A tryptophan on a strand was the bulkiest residue of the site, which mixed hydrophobic side chains with many acidic ones. The target was a HicB family antitoxin from a Bacteroides toxin-antitoxin system, and the binder was a helical minibinder of 65 residues. All structures and outcomes here were computed, and none was checked by experiment.

Target sequence: MSRKDLQYYKSLEYNVIIKKEELDGEKWYVAYCNELGLNACHGIGEDKVSALNSFIEEKDAFIEMLYEKGEPIPEVVNEEQNSSGTFSVRTSSWVHSSLIQQAKMNGVSLNSYVNQLLAYGIGQHDVSLKCERKIDEIDEKITAQNDMIFPK

Starting design: SEEIIRELKKTTAQIKILLRQIADFIANIGKKSPEEREYFFSKELPNMIYVIGYLADKLEELLAQ

Predicted structure:
């Protein structure tokens, strides 16, 4: 009942991830999106552009299959985040103490320091100096529910 | 032709990737929750099998050229 027409789903612009694979000594690029998963729907090519074009073709065929079957078709996950950004983490007392000490040495709050490390660990930041300028801006995002739980 | 051979290699690699993913899930099944197992076997695996069949049909078409 709330299902859109086929052209709507085929027009969706998924975020494509391209990675390298090696099979029998040959290197391939594999393209996929998280919404459709790597398992059933992917493109492949000798270079990134070829893999992307292959993915677009396979995506259209896969969406047509799901549509014809009346199966739910995953839509693009919107980047709009309405979450508080608050969550709980259980750590050792040694990790907790180390984080407290390092935050003090860097002149930032515990929450800001932990946020910097998490951002770095996600692999989106090249250099710690670039992250320091963003810490002040991120601080307001961690505000009212600002404590990452460090039991022990 | 050279293009047909390239397409055969590509299609074969796609099948191998799918088979590797199935094998990897099974090899790690003891680490999967009941919910993850149910989702894989009821949803993902049937779709993967369908796609493998589609790719096998594509190989047949390429060989007929």
């Amino acid at each position: 009942m709330s299902r859109k027409d086929l052209q709507y789903y085929k027009s969706l612009e998924y975020n494509v991830i391209i990675k390298k694979e090696e099979l029998d000594g040959e290197k391939w690029y594999v393209a996929y999106c998280n919404e459709l998963g790597l398992n059933a729907c992917h493109g492949i090519g000798e270079d990134k552009v070829s893999a992307l074009n292959s993915f677009i073709e396979e995506k259209d065929a896969f969406i047509e299959m799901l549509y014809e079957k009346g199966e739910p078709i995953p839509e693009v996950v919107n980047e709009e985040q309405n979450s508080s950004g608050t969550f709980s983490v259980r750590t050792s007392s040694w990790v907790h103490s180390s984080l407290i000490q390092q935050a003090k040495m860097n002149g930032v709050s515990l929450n800001s320091y932990v946020n910097q490390l998490l951002a770095y660990g996600i692999g989106q930041h090249d250099v710690s100096l670039k992250c320091e300028r963003k810490i002040d801006e991120i601080d307001e995002k961690i505000t009212a529910q600002n404590d990452m739980i460090f039991p022990k | 032709s050279e293009e047909i051979i390239r397409e055969l290699k590509k299609t074969t690699a796609q099948i191998k990737i799918l088979l590797r993913q199935i094998a990897d899930f099974i090899a790690n099944i003891g680490k999967k929750s009941p919910e993850e197992r149910e989702y894989f076997f009821s949803k993902e695996l049937p779709n993967m099998i369908y796609v493998i069949g589609y790719l096998a049909d594509k190989l047949e078409e390429l060989l007929a050229q």

The starting design, which had no reliably predicted position on the target, was the first running best. Each candidate made substitutions in the running best binder.

The first candidate combined A13N and K16R in helix 1, where neither old residue had an identifiable partner. When assessed, it was predicted to perform like the running best. Its placement stayed uncertain, and neither substitution was kept.

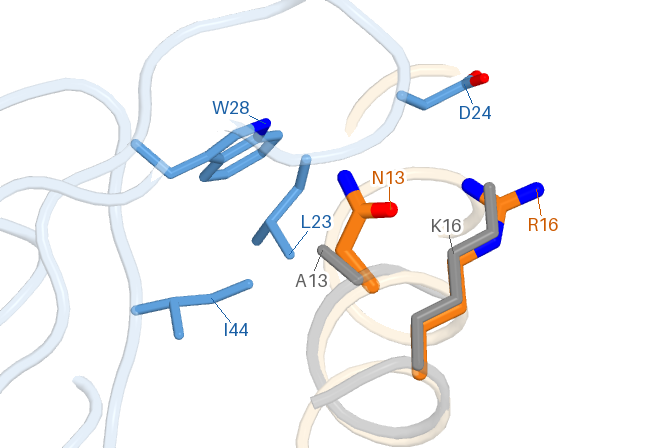
A13N and K16R near target L23, D24, W28 and I44, with old side chains gray, new ones orange and target residues blue. Only one of the repeated predictions is pictured each time, with dashes for its possible hydrogen bonds; the description keeps to bonds found in a majority of the models.

Y54F removed the hydroxyl from a helix 2 tyrosine with no assignable contacts. Judged against the running best, the variant's predicted hold was neither firmer nor looser. The binder remained unplaced, and the tyrosine stayed.

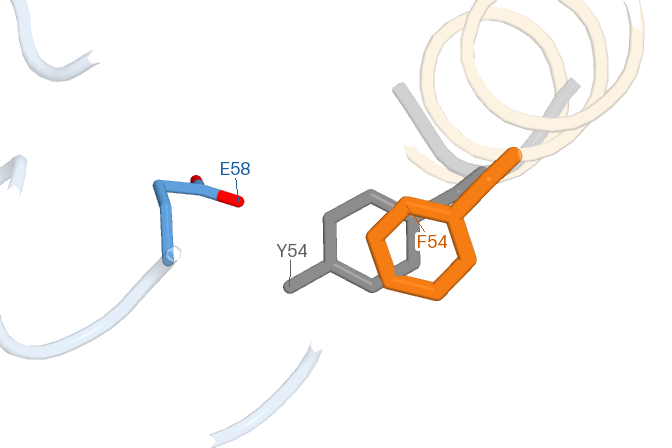
Y54F with target E58.

L8I and L55Y replaced a leucine in each helix, both without known partners. On the target, the pair was predicted to be a wash. Neither the branched isoleucine nor the aromatic ring settled the binding mode, and both were dropped.

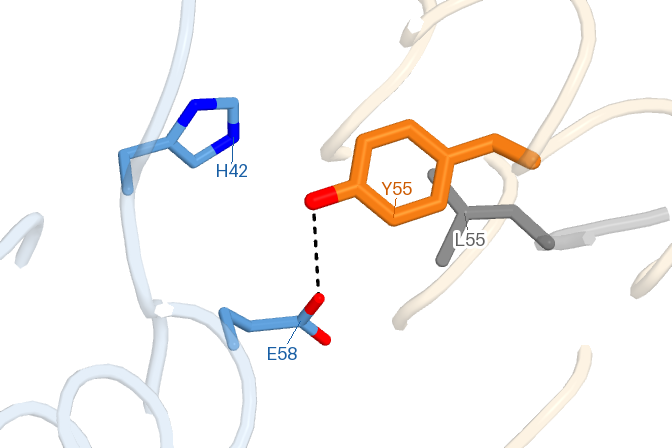
L55Y with target H42 and E58.

K10D reversed the charge of a helix 1 lysine whose contacts were undefined. Following this substitution, the modelled complex showed impaired binding, and K10 was retained. A carboxylate may have suited the acidic site poorly, though no dependable structure supported that idea.

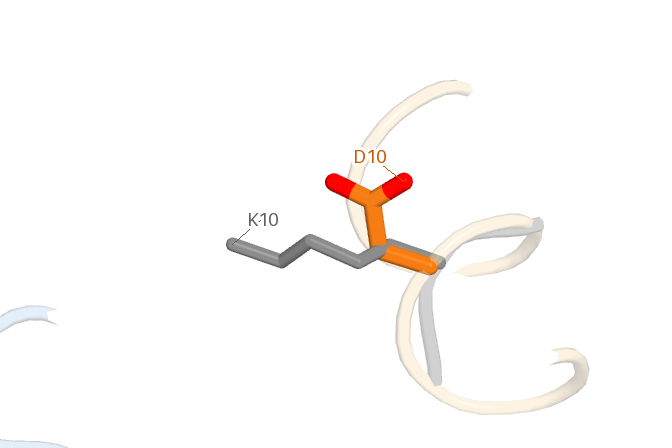
K10D, with the old binder laid onto the new pose.

L18F and R20F put phenylalanines at two helix 1 positions with no established contacts. The pair seemed not to matter for predicted binding. The extra aromatic surface left the placement unresolved and was not kept.

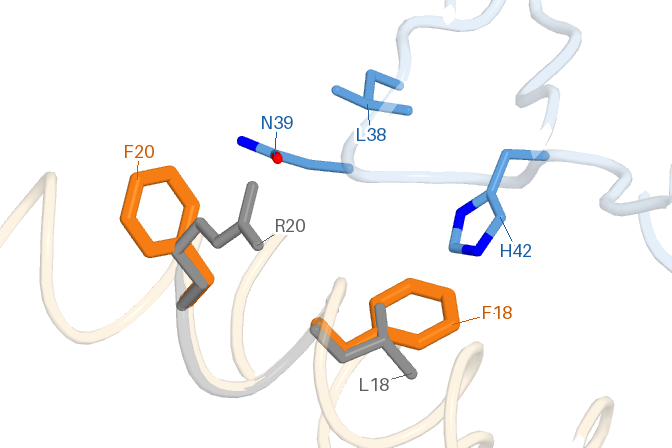
L18F and R20F near target L38, N39 and H42, with the old binder laid onto the new pose.

R20V exchanged the same arginine, still without a defined partner, for a small hydrophobic residue. On assessment, the binder was expected to match the running best. It found no clear position, and R20 stayed.

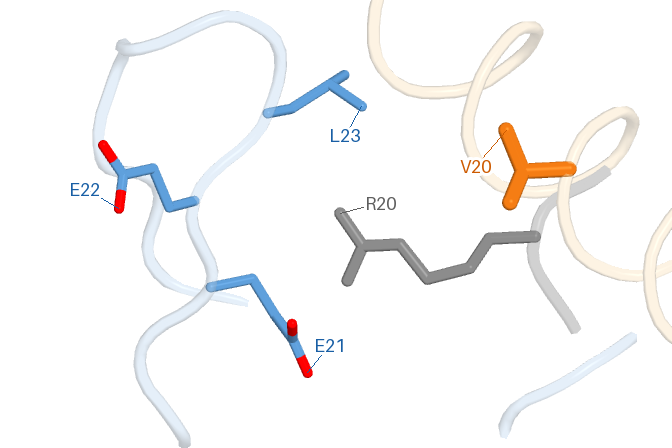
R20V with target E21, E22 and L23.

K10L replaced the unplaced lysine with an uncharged, hydrophobic side chain. Compared with the running best, its computed hold was looser, and it was discarded. No contacts could be assigned, but the losses with both aspartate and leucine suggested that lysine's charge or reach was useful.

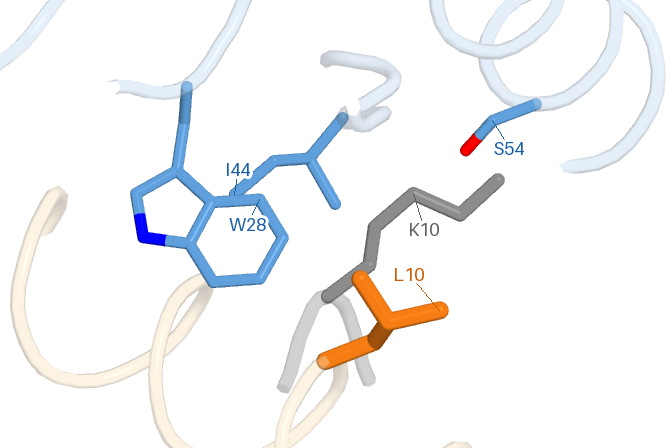
K10L with target W28, I44 and S54.

R20E reversed a charge in helix 1, while M48Q made a helix 2 position more polar; neither old residue had definable contacts. The prediction was a probable impairment, and both were dropped. With the placement still uncertain, the cause could not be traced to either substitution.

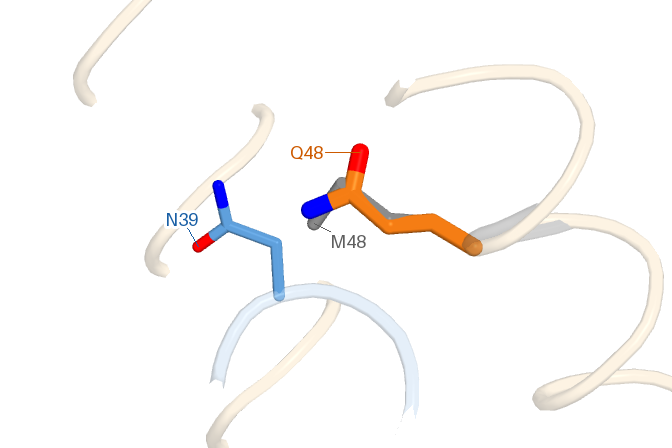
M48Q near target N39, with the old binder laid onto the new pose.

I17Y put a tyrosine in place of a helix 1 isoleucine with no known partner. Following the substitution, the complex showed greatly improved predicted binding, and this candidate became the running best. The binder now had a defined position. Y17 rested against target E21, V30 and H42, and hydrogen-bonded to target K19 and the backbone of L38. A broad ring with a polar tip probably suited this partly hydrophobic, partly polar surface well enough to anchor the helix.

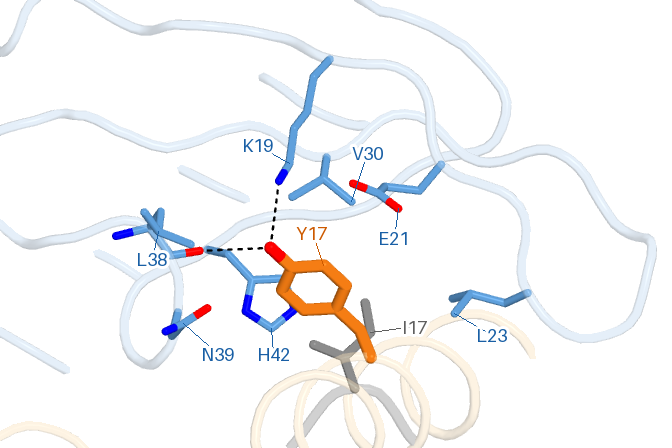
I17Y with target K19, E21, L23, V30, L38, N39 and H42.

K10Q and N47G came next. Binder K10 had lain against target I44 and formed a salt bridge with E57, while binder N47 had rested on target F62. The pair seemed to hurt predicted binding badly and was rejected. The binder shifted: Q10 only grazed the target around W28 and I44, G47 made no lasting contact, and binder M48 left target A40. Losing the lysine fitted the earlier results at position 10, but glycine also removed packing and may have loosened helix 2.

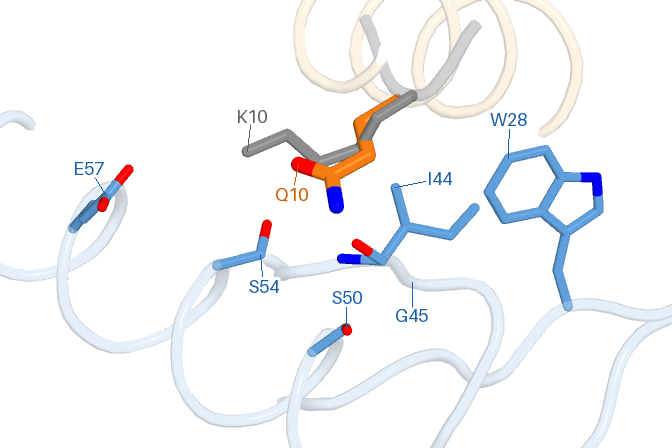
K10Q with target W28, I44, G45, S50, S54 and E57.

E44D and N47D placed two aspartates in helix 2, where E44 had only brushed target N39 and N47 had contacted target F62. When assessed, the binder was predicted to outperform the running best, and both substitutions were carried forward. D44 hydrogen-bonded to target N39, perhaps because the shorter side chain positioned its carboxylate better. D47 stayed against F62, although close to the like charge of target E71, and binder K43 gained a salt bridge with that glutamate. The new polar contacts may have outweighed the repulsion, but neither substitution was tested alone.

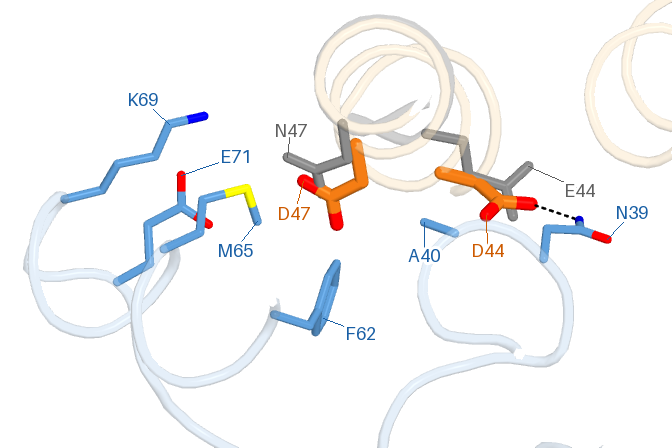
E44D and N47D with target N39, A40, F62, M65, K69 and E71.

K16I and S42F replaced a lysine that had formed a salt bridge with target D24 and a serine with no consistent target contact. Judged against the running best, the modelled hold was looser, and the pair was set aside. I16 leaned on target L23, while F42 found no steady partner. A salt bridge between binder K58 and target E58 also disappeared. The hydrophobic contact apparently did not repay the lost charge pairing, though F42 may have carried its own cost.

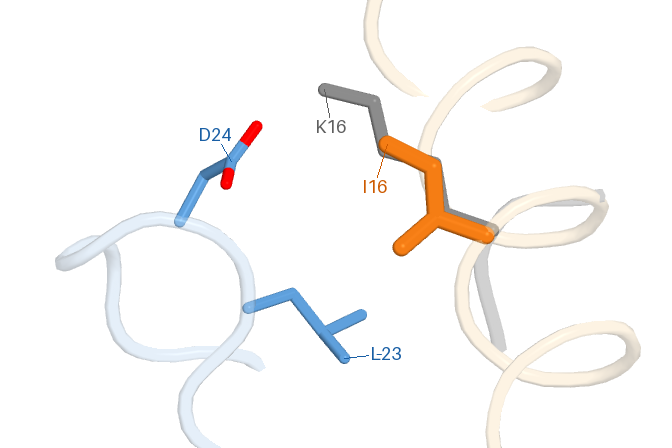
K16I with target L23 and D24.

Q21N and M48Y altered residues facing a target loop, where binder Q21 had touched N39 and binder M48 had covered N39 and A40. The computed verdict was a probable impairment, so the running best stood. N21 scarcely reached N39, and Y48 kept only A40. Target N39 also lost its hydrogen bond with binder D44 and its packing with binder L18. A rigid ring may have fitted this loop less well than flexible methionine, although the two effects were not separated.

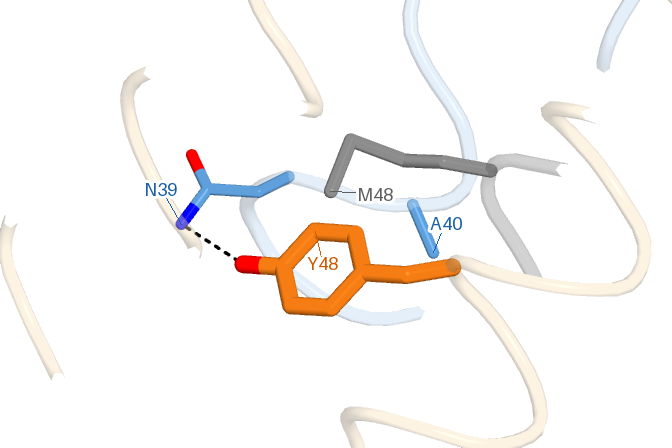
M48Y with target N39 and A40.

Q14I and Y50H changed both helices. Binder Q14 had hydrogen-bonded to the backbone of target H42 and packed against H42 and I44, and binder Y50 had lain on target M65. After these substitutions, the modelled complex showed severely impaired binding, and neither was kept. I14 contacted target I44 and E58, H50 still met M65, and binder K10 lost its packing on I44. Isoleucine's side chain cannot hydrogen-bond, which was a plausible cause, though the smaller ring at position 50 may have contributed.

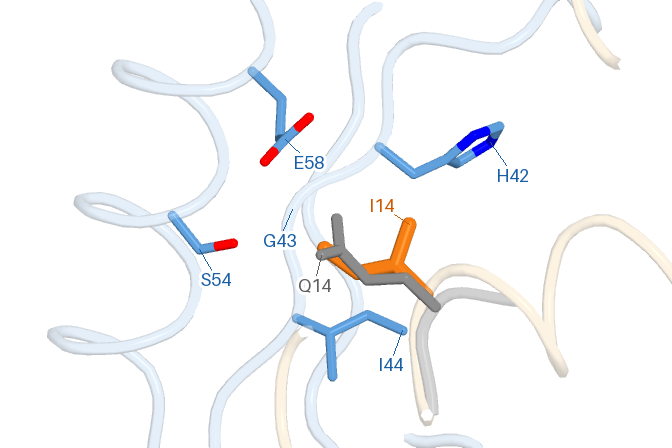
Q14I with target H42, G43, I44, S54 and E58.

D47A and Y50K replaced the aspartate lying on target F62 near E71 and the tyrosine lying on target M65. Together they seemed to do great harm to predicted binding and were dropped. A47 merely skimmed target A40, and K50 gave up M65 and sat near the like charge of target K69. Binder V51 also lost target F62, and binder Q14 lost target H42. Any relief from repulsion at E71 was probably outweighed by poorer packing on the target helix and the new clash of charges.

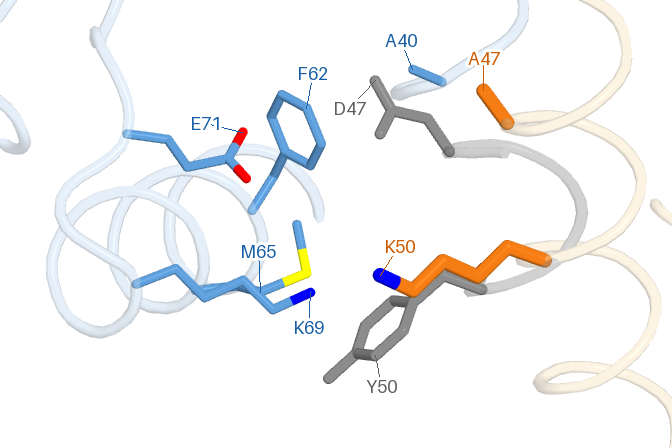
D47A and Y50K with target A40, F62, M65, K69 and E71.

Y17L was paired with Q21N. Binder Y17 had contacted target K19, E21, L23, V30 and H42, with hydrogen bonds to K19 and the L38 backbone, and binder Q21 had touched target N39. On assessment, the candidate was predicted to underperform the running best and was not adopted. L17 retained L23, V30 and H42 but lost the rest, N21 hardly met N39, and binder Q14 came away from H42. Leucine, like the original isoleucine, probably covered this surface less fully than tyrosine, although Q21N clouded the comparison.

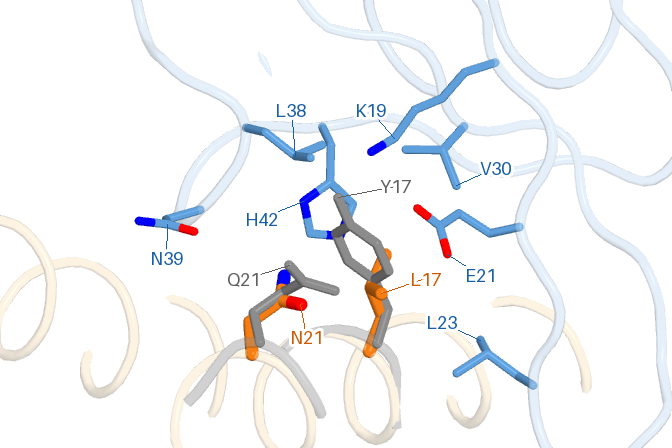
Y17L and Q21N with target K19, E21, L23, V30, L38, N39 and H42.

Q21N was then combined with Y54R. Binder Q21 had packed against target N39, whereas binder Y54 had made only glancing contact with target E58 and A61. Against the running best, the variant's predicted hold was firmer, and both substitutions were kept. R54 formed a salt bridge with E58, while N21 had no persistent contact. Binder K10, R20 and D44 gained packing on target W28, L23 and N39, respectively, and Y17 lost its hydrogen bonds to target K19 and L38. The salt bridge was the likeliest source of the gain, since Q21N had also appeared in two losing candidates, but Y54R was never isolated.

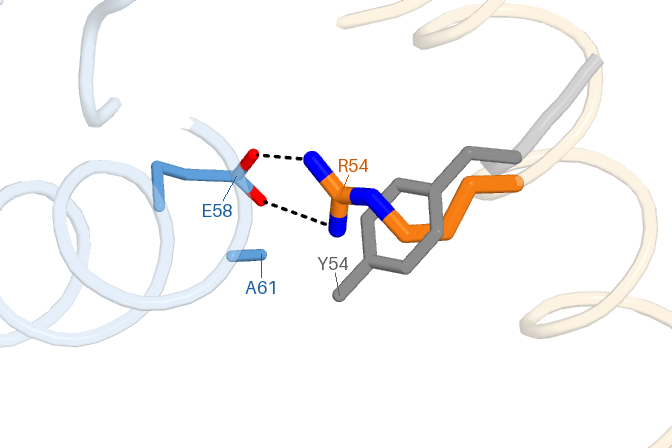
Y54R with target E58 and A61.

That candidate was the overall best, carrying I17Y, Q21N, E44D, N47D and Y54R. It was predicted to bind far better than the starting design, with a confidently modelled interface.

Final design: SEEIIRELKKTTAQIKYLLRNIADFIANIGKKSPEEREYFFSKDLPDMIYVIGRLADKLEELLAQ

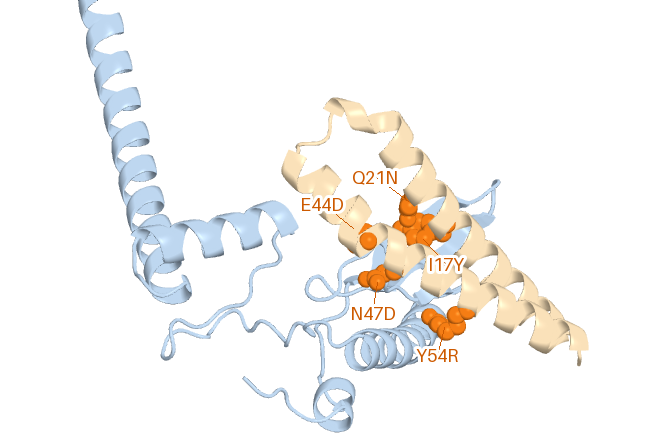
The whole final complex, with the target pale blue, the binder pale orange and side chains that differ from the start as orange spheres.

The predictions favored, above all, a tyrosine at binder position 17, spread over target E21, L23, V30 and H42. It was the only substitution that helped on its own, and its packing probably mattered more than its hydrogen bonds, which the best design lacked. Around it, helix 1 offered a lysine at 10 against target W28 and I44, and a glutamine at 14 bonded to the backbone of target H42. Long, positive side chains met the acidic residues: binder K16, R20, K43 and R54 paired with target D24, E21, E71 and E58, respectively. On helix 2, the favored arrangement had a short hydrogen-bonding aspartate at 44 and a flexible methionine at 48 against the target's N39 loop, with binder D47 and Y50 covering target F62 and M65, and D47 also pairing with target K69.

The predictions most directly disfavored replacing binder K10 with an acidic or hydrophobic residue. On the weaker evidence of paired substitutions, they also argued against aliphatic residues at 14, 16 or 17, glycine or alanine at 47, glutamine or tyrosine at 48, and histidine or lysine at 50, where a positive charge faced target K69.